# Side-chain swaps in a minibinder for an ArnR1-like protein

A tryptophan on a target loop was the landmark of this site, with nonpolar and charged helix residues nearby. The target was an archaeal ArnR1-like winged helix-turn-helix domain-containing protein. All structures and binding effects here were inferred by computation, not observed.

Target sequence: MLNNYSDEEIKADIMYKLMRRGCWGAKYLPLESLVYWLSKKIKKNGKRIRKLIKELIKEGYLLAHKGGKTISLNPSLSNEIIKYIERIIG

Starting 90-residue minibinder: SKRFVRGLIQYAKYLKDSLQAAVDNGDTGGIAQVLHEISNFINFLMNFFRRSRRMIRLLKRLRRYVKKGQARKAIKQLQKVIEELQKMTQ

A model of the two together, with the target as the first chain:
């Protein structure tokens, strides 16, 4: 039986992987690196992961840089981000 | 979980570096802003680690320096909090 991850669980993992690497504000990470790592862990194609990254950007949790090729956590919402991650993986 | 604590370490380092940069630049508004963010983080950590006597003592001292606006002392004390968090991931 395959484990199904909810959108919220994937979003928490996206933000956690950035948080673990200290990627806040101007310290950004290539989007494609994050998609690659998550695709291996979740065993899903990158389409859903890219959709959820776009949602996180639209919701203000992530900042997009370099024409959307790199991303980071929005430090203005750090409290909300940390609590989100704690609720799911803490 | 140790996984979540590793994320907290990276956020704590981000706050420490931000406060140091504000101090180095003489950025009084920036100092006040980062101290406010550290205060919110202290509240989170005190609840999360409420059963650790040592962590609570470290956080109470940090809170005192933050409330007094003693940025350089807050930087040093935040480093002690980081070190305690690091021990929890060993």

The binder's first helix met that tryptophan, W24, and both its first and second helices reached target I82 and E86. Each mutant was built on and compared with the baseline, the best design so far.

## Y11A

Binder Y11 lay against target W24, S78 and I82 and hydrogen-bonded to S78. With Y11A, predicted affinity fell far below the baseline. No reliable bound arrangement emerged, probably because alanine left the ring's space empty.

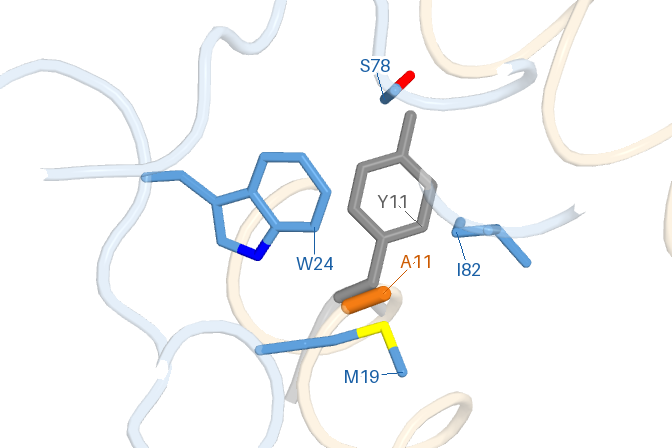
Y11A is shown with the old side chain gray, the new one orange, and target M19, W24, S78 and I82 blue. These views use one predicted model apiece and draw its polar contacts as dashes; the text goes by what most predictions agree on, which may be fewer bonds.

## F4I and Y11M

Binder F4, which touched target I82, I85, E86 and G90, became isoleucine, while Y11 became methionine. The modelled grip loosened greatly. The binder could not be placed reliably, and either lost ring might have been responsible.

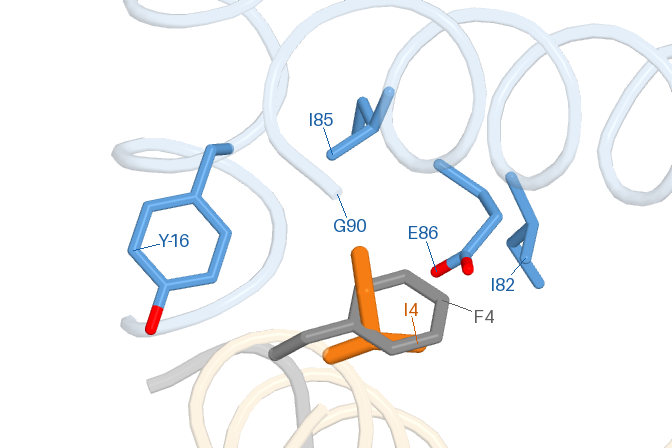
F4I is shown with target I82, I85, E86 and G90.

## F4I and G7W

F4I was paired with tryptophan at binder G7, which had only grazed target Y16, M19 and R20. Predicted affinity turned out far lower. Without a dependable complex, crowding at position 7 could not be separated from loss of the F4 ring.

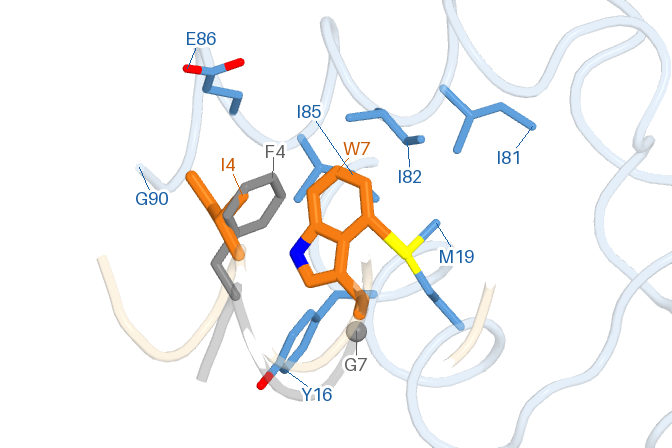
F4I and G7W appear with target Y16, M19, I82 and I85.

## Y14Q and F44E

Binder Y14 rested on target W24 and P75, and binder F44 on target I82 and E86. The Y14Q/F44E mutant was predicted to perform far worse than the baseline. Its placement was uncertain. Glutamate might have repelled target E86, although neither swap was isolated.

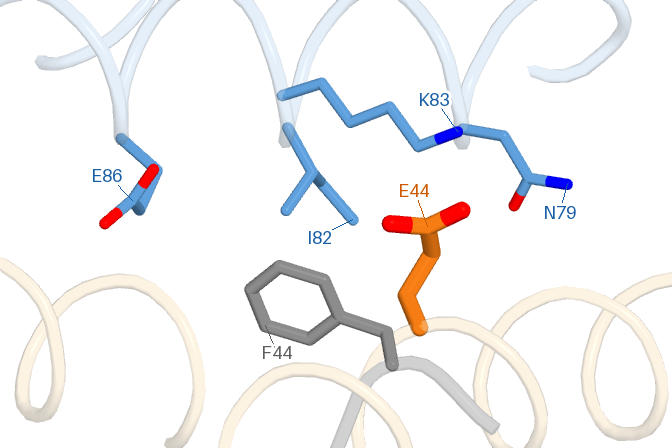
F44E appears with target I82, K83 and E86.

## S1Y and Q10Y

Binder S1 shared a backbone hydrogen bond with target G90, and binder Q10 leaned on target R20. With tyrosine at both positions, the mutant lost heavily on computed affinity. There was no trustworthy structure to explain why.

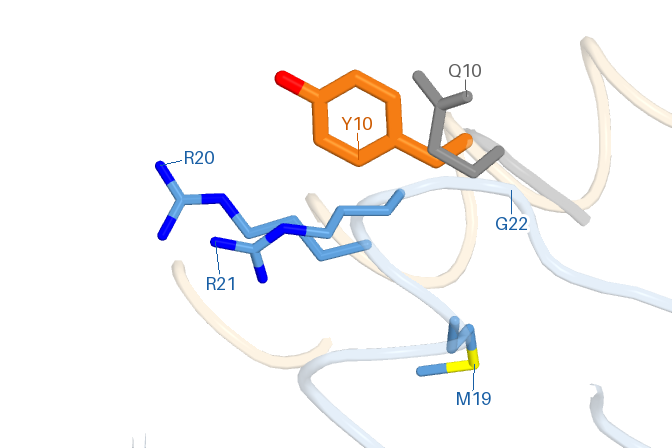
Q10Y is drawn with target M19, R20, R21 and G22.

## L8K and Y11F

Binder L8, which brushed target M19 and I82, became lysine, while Y11F removed the hydroxyl bonded to target S78. This mutant was expected to bind far worse. It found no convincing position, perhaps because burying a charge beside nonpolar residues is costly.

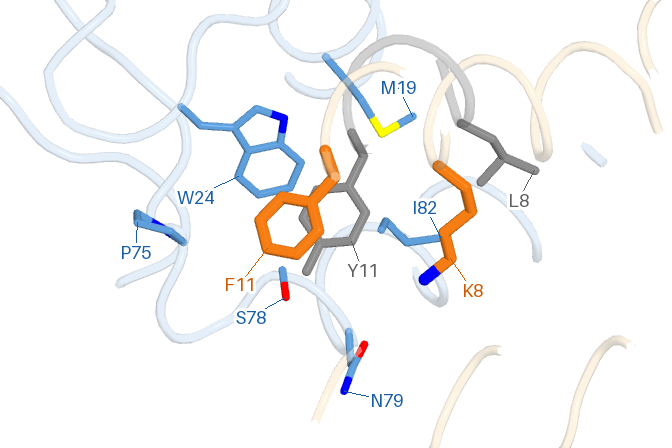
L8K and Y11F appear with target M19, W24, S78 and I82.

## Y14R

Arginine replaced the binder ring lying on target W24 and P75. Predicted affinity was roughly retained, and the starting design remained the baseline. R14 kept the W24 contact but lost P75, possibly offset by binder R3 and F44 reaching target I89 and K83, respectively.

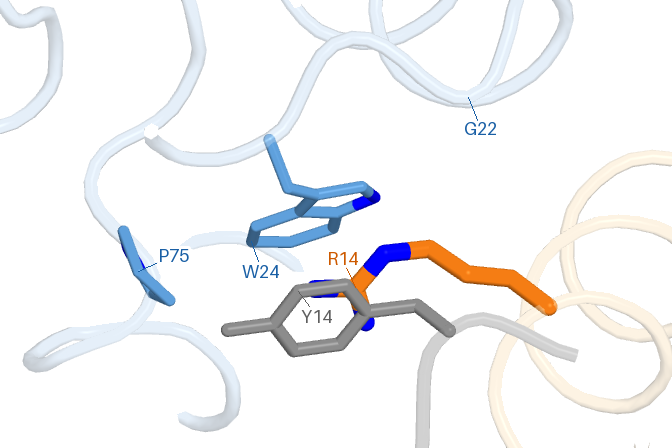
Y14R is shown with target G22, W24 and P75.

## Y11F and Y14W

Both binder tyrosines touching target W24 were altered, by Y11F and Y14W. The modelled grip tightened, and this became the baseline.

Binder F11 kept its packing without the hydrogen bond to target S78. Binder W14 covered target W24 and P75 and hydrogen-bonded to the W24 backbone, as an indole NH can. Binder L8, F41 and F44 also settled against target M19, I82 and K83, respectively. Neither swap could be credited alone, but the result cast suspicion on L8K in the earlier pair.

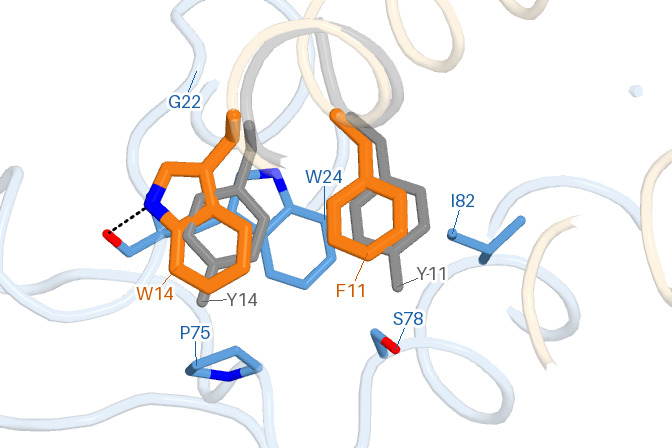
Y11F and Y14W appear with target W24, P75, S78 and I82.

## G7L

Leucine replaced binder G7, which skimmed target Y16, M19 and R20. Computed affinity came out far lower. L7 pressed against those residues, but backbone hydrogen bonds from binder S1 to target G90 and binder R3 to target Y16 disappeared. The bulk probably displaced the start of the helix.

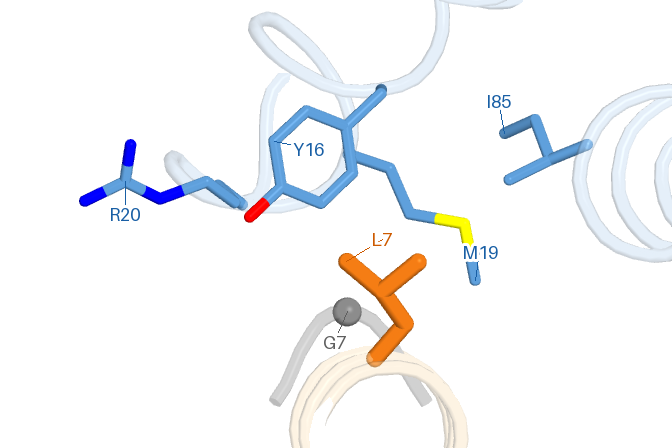
G7L is drawn with target Y16, M19, R20 and I85.

## F48I

Binder F48, on the second helix, lay against target E86. In the predictions, F48I performed far worse than the baseline. Isoleucine still touched E86, but binder F41 left target I82 and binder R6 approached the like-charged target R20, suggesting an unfavorable shift of the binder.

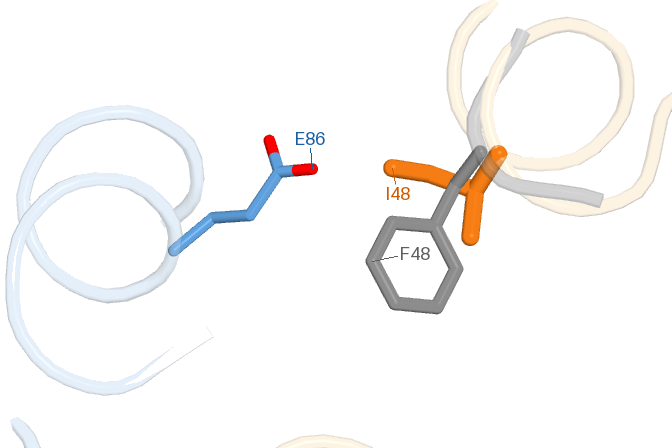
F48I is shown beside target E86.

## F44Y

F44Y added a hydroxyl to the binder ring touching target I82, K83 and E86. The mutant won on predicted affinity and became the baseline. Y44 stayed against I82 and K83 and hydrogen-bonded to E86. Tyrosine seemed to suit this mixed surface, offering a ring to the carbon chains and a donor to the carboxylate.

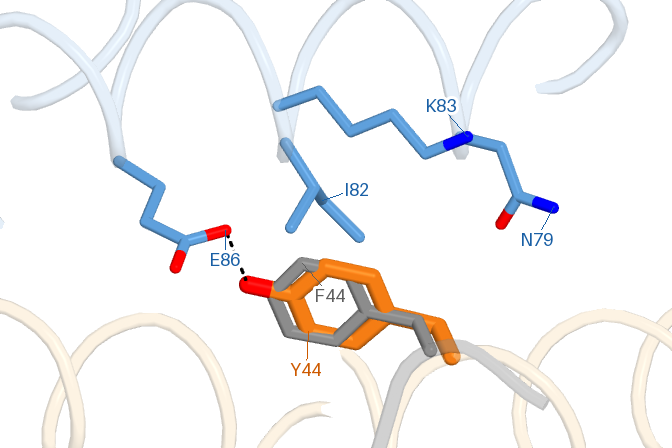
F44Y appears with target N79, I82, K83 and E86.

## S1I and R3F

Binder S1 bonded to target G90, while binder R3 held target Y16 but sat near the positive target K41. The S1I/R3F mutant was expected to bind worse. I1 made no lasting contact, and F3 kept the backbone bond to Y16 without the packing. These losses apparently outweighed any relief from charge repulsion.

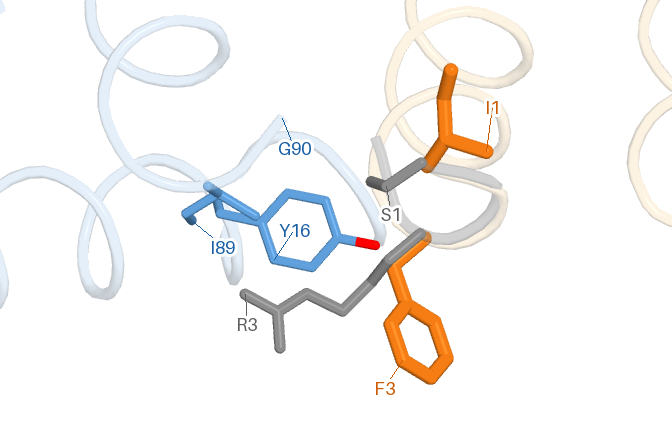
S1I and R3F are drawn with target Y16, I89 and G90.

## F48H

Histidine replaced binder F48 against target E86. Computed affinity held about level, and the swap was not kept. H48 preserved the packing and added a hydrogen bond to E86. Alongside F48I, this suggested that a flat ring mattered more here than hydrophobicity.

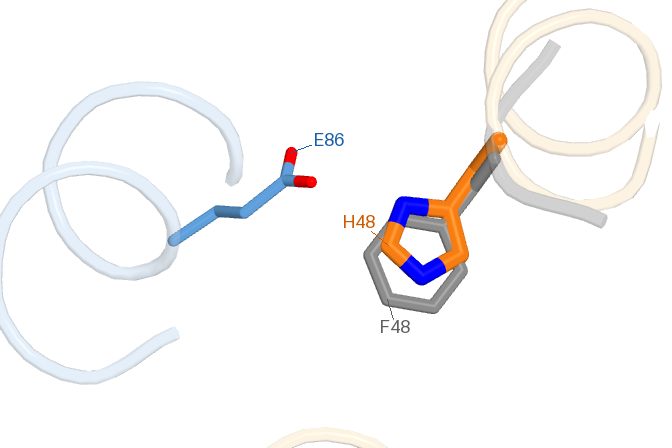
F48H is shown beside target E86.

## E37Y

The binder's second helix was altered by E37Y, where glutamate had made no persistent target contact. The predicted grip tightened, and the swap joined the baseline. Y37 lay on target P75, while binder L8 reached target I82 and binder N40 gained a backbone hydrogen bond to target N79. Aromatic rings stack well on proline, which probably helped extend the interface.

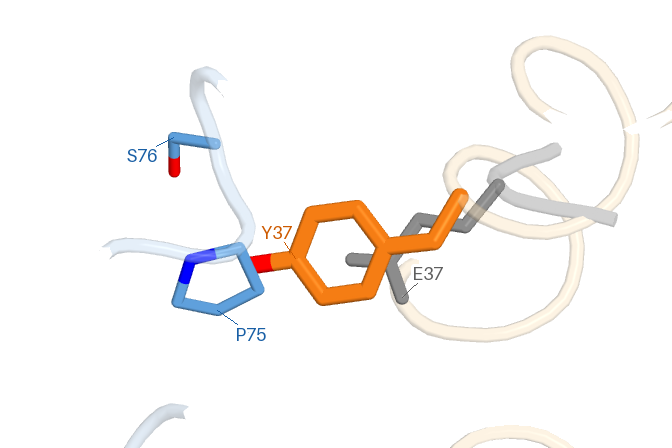
E37Y appears with target P75 and S76.

## N40D and S52D

Aspartate replaced both binder N40, bonded to target N79, and binder S52, a loop residue without stable target contact. Predicted affinity turned out essentially unchanged, so the baseline stood. D40 kept the backbone bond and D52 stayed uninvolved, which likely explained the tie.

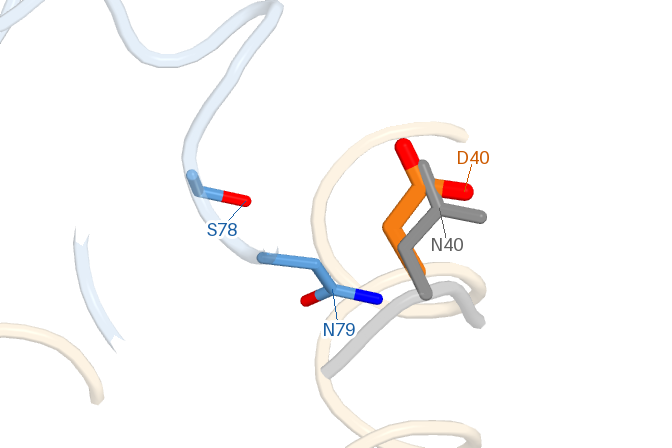
N40D is drawn with target S78 and N79.

## L8T and F11W

Binder L8 touched target M19 and I82, and binder F11 touched target W24, S78 and I82. The L8T/F11W mutant was computed to perform far worse than the baseline. No dependable complex emerged. Threonine may have been too small and polar, tryptophan too large, or both.

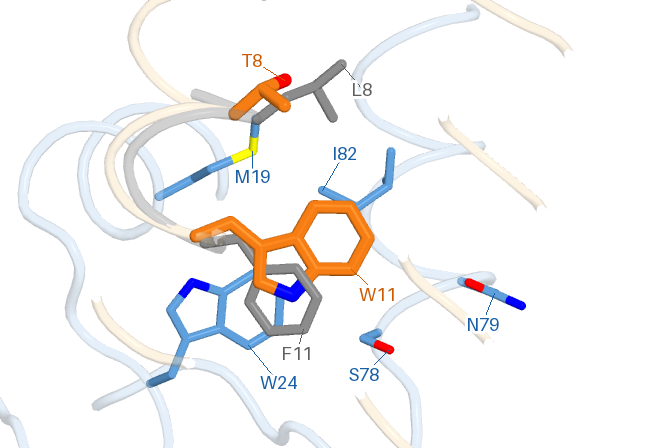
L8T and F11W appear with target M19, W24, S78 and I82.

## G7Y

Tyrosine replaced binder G7, which faced target Y16, M19 and R20. The mutant lost badly on predicted affinity. Y7 contacted them and hydrogen-bonded to Y16, yet binder S1 and R3 again lost their backbone bonds, pointing to the crowding suspected with leucine.

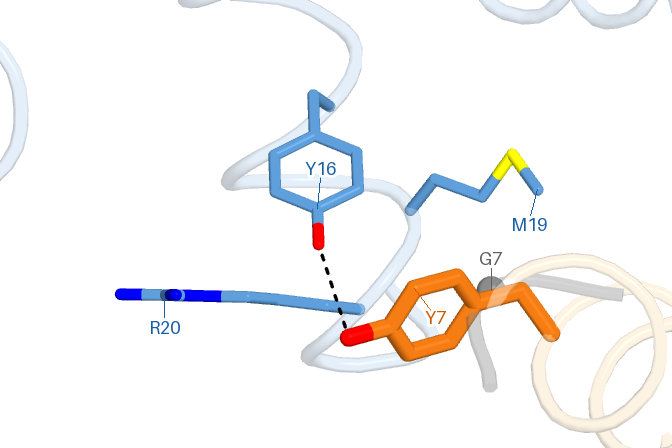
G7Y is shown with target Y16, M19 and R20.

## G7M

Flexible methionine replaced the same lightly touching binder glycine. This mutant was expected to bind far worse. M7 reached target Y16, M19, I82 and I85, but binder R3 traded its backbone bond to Y16 for another hydrogen bond, binder L8 left M19, and binder W14 lost its bond to target W24. Even a pliable chain seemed to unseat its neighbors.

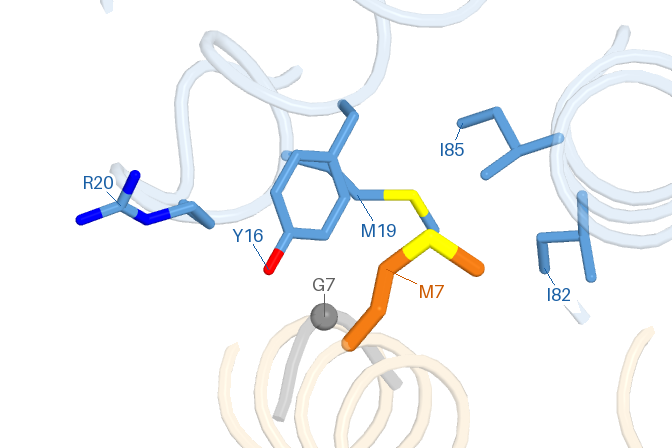
G7M appears with target Y16, M19, I82 and I85.

## Q10G

Q10G removed the binder side chain resting on target R20. Predicted affinity was about the same, and the swap was not kept. G10 only grazed target M19, R20 and G22. Binder W14 gained target G22 while binder L8 lost its packing, so the changes may have balanced out.

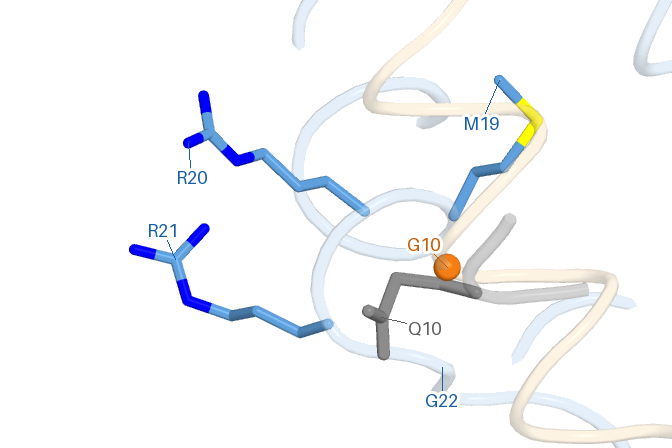
Q10G is drawn with target M19, R20, R21 and G22.

## The design with Y11F, Y14W, E37Y and F44Y

The best design carried these four swaps. It was predicted to bind far better than the start, with a confidently modelled interface.

Final sequence: SKRFVRGLIQFAKWLKDSLQAAVDNGDTGGIAQVLHYISNFINYLMNFFRRSRRMIRLLKRLRRYVKKGQARKAIKQLQKVIEELQKMTQ

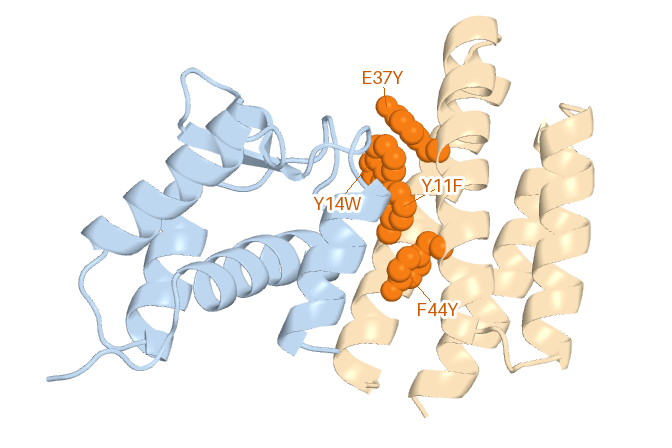
The whole complex shows the target in pale blue, the binder in pale orange, and side chains differing from the start as orange spheres.

## What this target wanted from a binder

The predictions favored an aromatic face across two binder helices. On the first, F4 covered target I82 and I85, F11 lay between target W24 and I82, and W14 combined packing with a bond to the target's W24 backbone. On the second, they favored Y37 against target P75, Y44 bonding to target E86, and a flat ring, phenylalanine or histidine, at position 48.

They also favored keeping binder G7 and the backbone bonds of S1 and R3: leucine, tyrosine and methionine at position 7 each added contacts, yet sharply lowered predicted affinity. Alanine at binder position 11 and isoleucine at 48 were likewise choices to avoid. Polar residues at 8, isoleucine at 4 and an acid at 44 looked unfavorable too, although that evidence came only from paired swaps.